Editing a minibinder against an archaeal anthranilate synthase

Our target was anthranilate synthase from Archaea, with this sequence: MTLRILLIDNYDSFVYNIAQYLGEMGADVIVERNDSPALDAHFGSVDGYVISPGPGHPRESGRSLDVISNHGFGRPVLGVCLGHQAIGMVHGGTITRAPQVVHGKVSRISHSSDALFDNVPSPFSATRYHSLIVSREGLPESLEVIAQLDTGEVMALKVGGHRTYGVQFHPESVMTSHGRTILSNFLEMCKR

We began with this 63-residue minibinder: MLSDKEKFDIEYKKVQEEQQKIVEEFIESQKKGEYDKEIMEKLKKVEKKRVEAFQYLDAILYQ

Backbone model:
Amino acid sequence: MTLRILLIDNYDSFVYNIAQYLGEMGADVIVERNDSPALDAHFGSVDGYVISPGPGHPRESGRSLDVISNHGFGRPVLGVCLGHQAIGMVHGGTITRAPQVVHGKVSRISHSSDALFDNVPSPFSATRYHSLIVSREGLPESLEVIAQLDTGEVMALKVGGHRTYGVQFHPESVMTSHGRTILSNFLEMCKR
Amino acid sequence: MLSDKEKFDIEYKKVQEEQQKIVEEFIESQKKGEYDKEIMEKLKKVEKKRVEAFQYLDAILYQ
């Protein structure tokens, strides 16, 4: 059975890297911009949601916020970079400026062996492109940190009680080791 | 004579235009039910060019 994945495009240059990876893995990927009227036809009728990177603040991520607020309509959600920040924000996290703006920096990331990171070593290398982060201070109990930098900066979150995940790094980047494995693990979640 | 910012803007625009052409190719391939691995290789090459453009910008900022 072919998984149908709605990939919400937050006007990002990386969205099609994600779409290509998921498609190579056998998913039927539907790409729609965060303000497309076509989104209504897909909400509640796909096997999973991916929320793309994008510029600016997650409060301005359009209909991405609808998917997050409705917990993927019972289906898994993966937010990447901006999408991760949107997940953090909606669930009570605070969005702050990163200590350093990064443009394609490769960093070592440690993780908690969550299902999202099955068969991924800890630490692993991943590419980061961001000026904003979800602050670790005051994180609600519902937001579980499942990956971080050695400095403590949050690199992945899981929403308690839901299959909603955010990653601050770019699993779709050529320089992210095991990015394909992470995306495959997400698709496995969508098979319910 | 072009400023450092103007040089970056020109190079970044070239990268964006190249990426858009590859995206159009992806969309046409997807209409056929295909996920051509050659498209992924093109996307990877464009990402490297994007990183190189930002590395140039970072070098300017530290002069």

All structures and effects on binding were predicted by computer rather than measured.

1. The first candidate, Y35N, was predicted to be harmful. In the binder's loop, Y35 had rested against the target's G23 and E24, and with asparagine there the binder could not be placed reliably. A small polar side chain probably could not replace the broad face of the ring. The starting design remained the incumbent, our best so far.

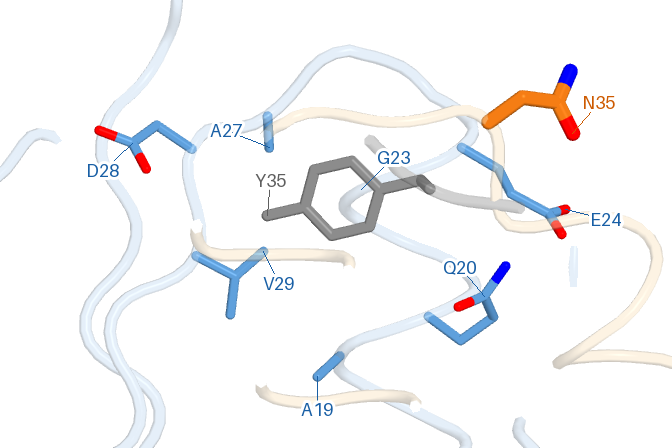
Y35N is overlaid on the earlier pose near target G23, E24, D28 and V29, with the old side chain gray, the new one orange and target residues blue. In every panel, a dashed line is a polar contact in that particular model; the description keeps to bonds found in a majority of the models.

2. With L43F, in the binder's second helix, the modelled interaction got much stronger. Leucine had touched the target's N17, whereas phenylalanine reached Y16 and Q20 as well. Elsewhere, binder Q19 gained a hydrogen bond to target N17, and binder R50 settled against target Y129. The larger ring seemed to fill the space along the target's helix more completely, and this candidate became the incumbent.

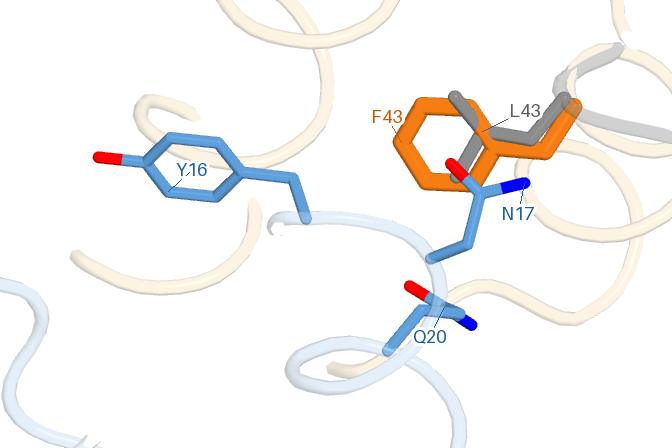
L43F is shown with target Y16, N17 and Q20.

3. Next came Y12K together with F43N, a pair predicted to be very harmful. Y12, in the binder's first helix, had only grazed target S13, while F43 had covered target Y16, N17 and Q20. No dependable arrangement of the complex emerged after the edits. Losing the phenylalanine was the likelier cause, but this candidate could not separate the two, and neither edit was kept.

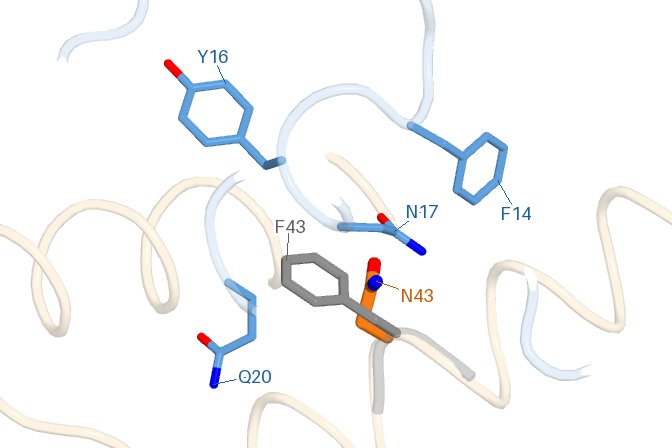
F43N is overlaid on the earlier pose beside target F14, Y16, N17 and Q20.

4. E47H, in the second helix, made the modelled interaction much weaker. The glutamate had nestled against the target's loop at S173 and V174, hydrogen bonding to the serine and to the valine's backbone. Histidine left the binder's position uncertain. A carboxylate is well suited to accepting hydrogen bonds from hydroxyl and backbone NH groups, and the ring presumably could not match that geometry. E47 stayed.

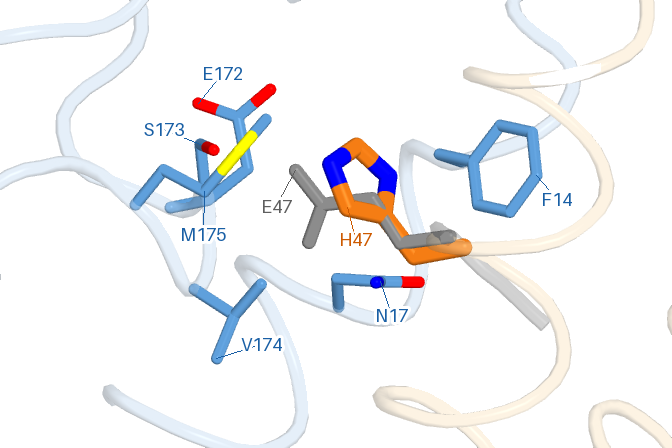
E47H is superimposed on the earlier pose with target F14, S173, V174 and M175.

5. R50W, a turn further along, was predicted to be harmless, though no improvement. Arginine had lain against target F14 and Y129, and tryptophan kept only F14. Binder K37 picked up contact with target E24, while binder Q19 lost its hydrogen bond to target N17. Those shifts may have roughly cancelled, and the incumbent stood.

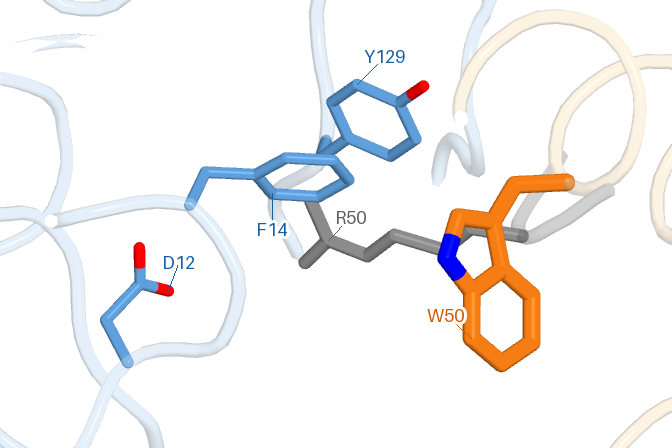
R50W appears with target D12, F14 and Y129.

6. At the neighbouring position, V51I was predicted to be helpful. In the incumbent, valine had just brushed target G104 and M175. Isoleucine brushed Y129 and V174 too. Its extra carbon may have improved the fit to this largely nonpolar patch, although such light contacts offered only a partial explanation. The edit was carried forward alongside L43F.

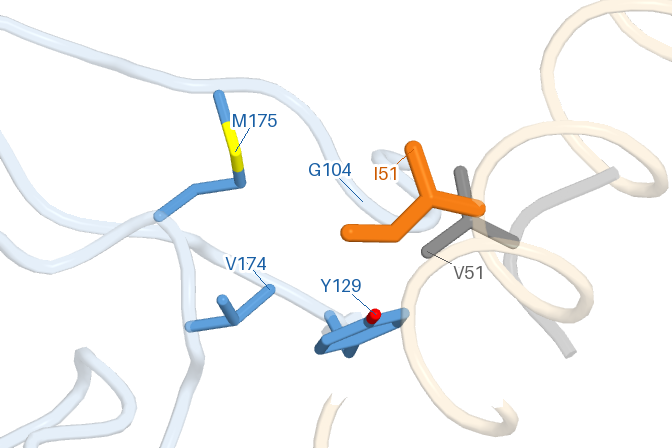
V51I is shown among target G104, Y129, V174 and M175.

7. The next candidate carried E47M, and the modelled interaction got far weaker. Where glutamate had held the target's S173 and V174, methionine yielded no trustworthy placement. Methionine is flexible and has similar reach, but lacks the carboxylate, which suggested that the hydrogen bonds mattered more than simply filling the space. The edit was dropped.

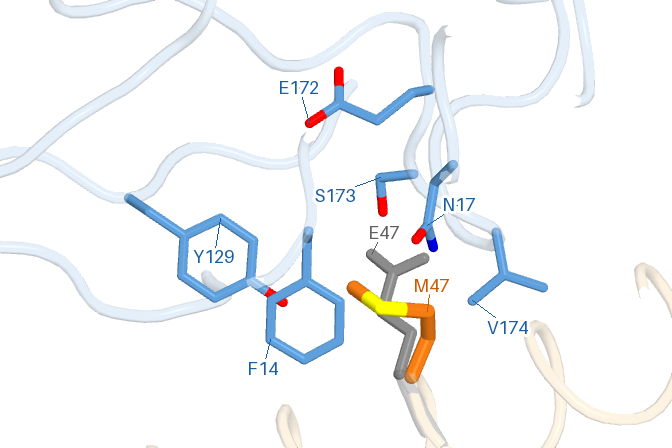
E47M is laid onto the earlier pose near target F14, Y129, S173 and V174.

8. Y62F, near the binder's C-terminus, left the modelled interaction essentially unchanged. Neither tyrosine nor phenylalanine made lasting contact with the target from this loop position, so the hydroxyl apparently had little to contribute. The incumbent kept Y62.

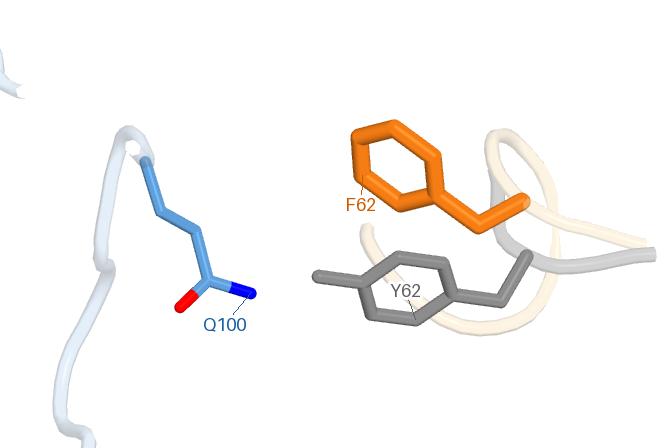
Y62F is drawn with target Q100.

9. Combining Q19H with E47W was predicted to be strongly harmful. From the first helix, Q19 had touched target S13 and F14 and hydrogen bonded to the S13 backbone and to N17. From the second, E47 had bonded to target S173 and the V174 backbone. With both replaced by rings, the complex could not be modelled with confidence. Either edit might have contributed, though the earlier results at position 47 cast suspicion on the tryptophan. Neither was retained.

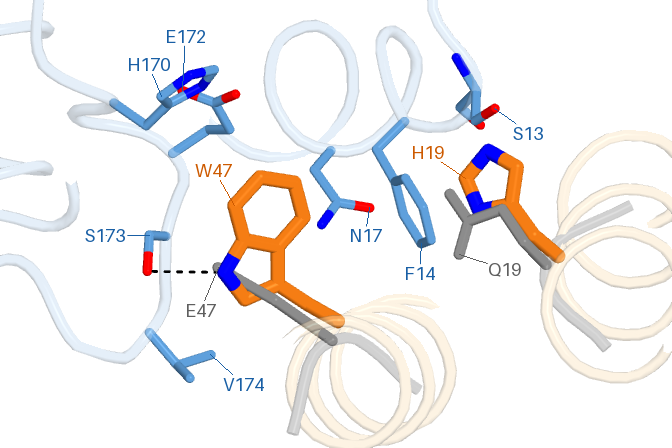
Q19H and E47W are shown with target S13, F14, N17, S173 and V174.

10. Q19D on its own was predicted to be harmless. The shorter aspartate gave up glutamine's hydrogen bonds and only skimmed target S13 and N17, and binder R50 lost contact with target F14. In return, binder E47 gained a hydrogen bond to target Y129, and binder I51 pressed against target M175. So the bonds from Q19 seemed dispensable, or at least possible to offset. With no clear gain, the incumbent remained.

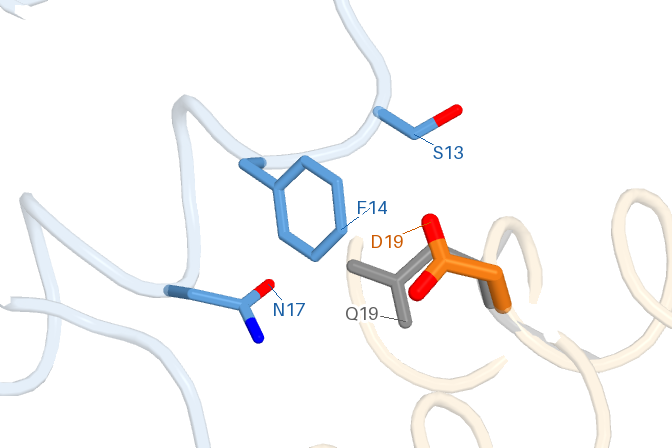
Q19D appears beside target S13, F14 and N17.

11. After F43Y, the modelled interaction got much weaker. Phenylalanine had spanned target Y16, N17 and Q20, but tyrosine lay against F14 and N17 and hydrogen bonded to the latter. Binder V23, Y35 and I51 found new contacts, yet binder Q19 lost its bonds to target S13 and N17, and binder Q30 lost its bond to the backbone of target V29. Accommodating the hydroxyl appeared to shift the wider interface, a reminder that a new hydrogen bond can cost more than it brings. F43 was kept.

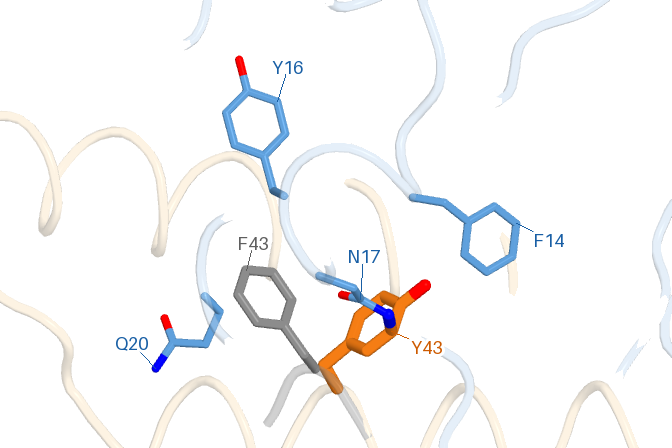
F43Y is shown with target F14, Y16, N17 and Q20.

12. M40H, early in the second helix, made little difference to the modelled interaction. Like methionine, histidine sat against target Q20, Y21 and E24, and it added a hydrogen bond to E24. Binder E47 also gained one to target Y129. Polar groups give up water to make such bonds, which may be why there was no net benefit. The incumbent was unchanged.

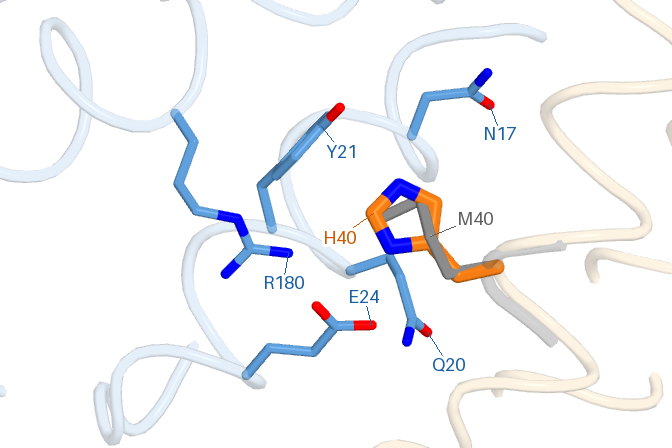
M40H is drawn among target N17, Q20, Y21, E24 and R180.

13. E47Y was predicted to be severely harmful. Glutamate's hold on target S173 and V174 gave way to a complex with no reliable pose. Tyrosine can hydrogen bond, but its neutral hydroxyl sits at the end of a bulky ring and probably could not stand in for a compact carboxylate. The glutamate stayed.

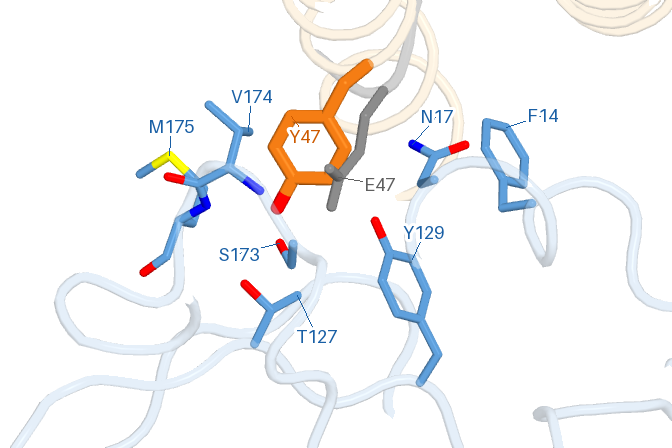
E47Y is overlaid on the earlier pose near target F14, Y129, S173, V174 and M175.

14. In the first helix, Q16S was predicted to be harmless. Glutamine had made only glancing contact with target S13, and serine made no persistent contact at all. Although binder E47 gained a hydrogen bond to target Y129, position 16 looked peripheral, and the edit was not carried forward.

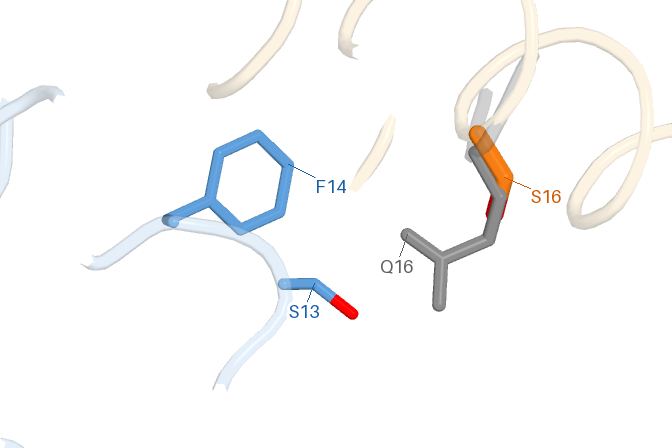
Q16S appears with target S13 and F14.

15. When I27K in the first helix was paired with M40G in the second, the modelled interaction got stronger. Lysine leaned on target Y16, as isoleucine had. Glycine left only faint contact with target Q20, Y21 and E24, where methionine had sat, while binder K44 now reached target Y21. Removing the methionine may have made room for K44, but the contacts did not clearly explain the gain, and neither edit was tested alone. Both entered the incumbent.

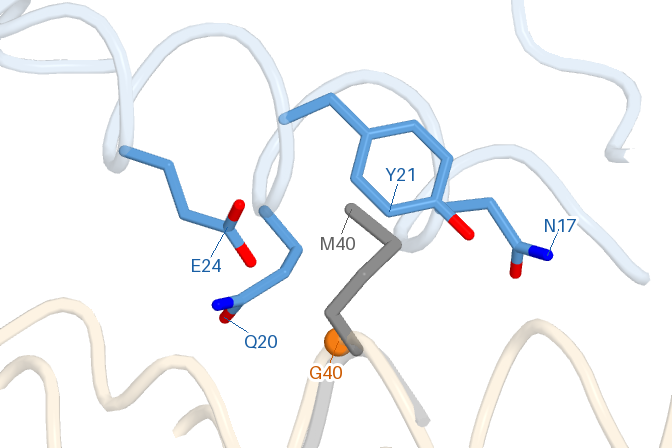
M40G is shown beside target N17, Q20, Y21 and E24.

The best design overall therefore carried I27K, M40G, L43F and V51I. Its interface was predicted with confidence, and its modelled interaction was far stronger than the starting design's.

Its sequence was: MLSDKEKFDIEYKKVQEEQQKIVEEFKESQKKGEYDKEIGEKFKKVEKKRIEAFQYLDAILYQ

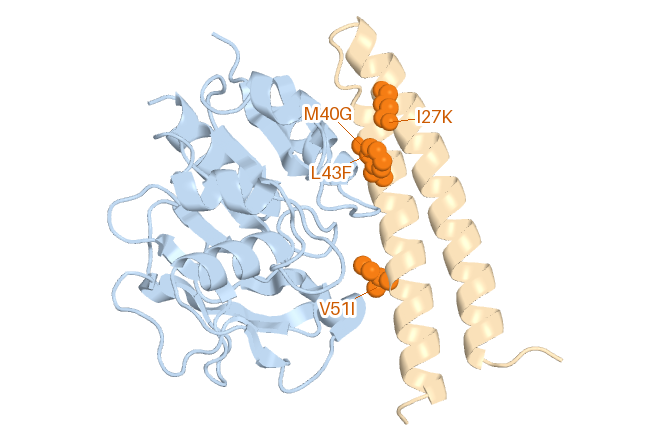
The whole final complex shows the target in pale blue and the binder in pale orange, with side chains that differ from the start as orange spheres.

So what did this target want from a binder? Most clearly, the predictions favored phenylalanine at binder position 43, against target Y16, N17 and Q20, and glutamate at 47, bonded to target S173 and the V174 backbone. They also preferred tyrosine to asparagine at 35, isoleucine to valine at 51, and lysine at 27 paired with glycine at 40. Binder V23 and F26 against target Y16, binder Q30 at the backbone of target V29, and binder F54 against target H103 extended the interface, although no edit tested them.

Binder positions 16, 19, 50 and 62 each tolerated a substitution without benefit. The predictions argued against adding a hydroxyl to the ring at 43, against shrinking Y35 to asparagine, and most consistently against trading the carboxylate at 47 for a ring or a nonpolar chain.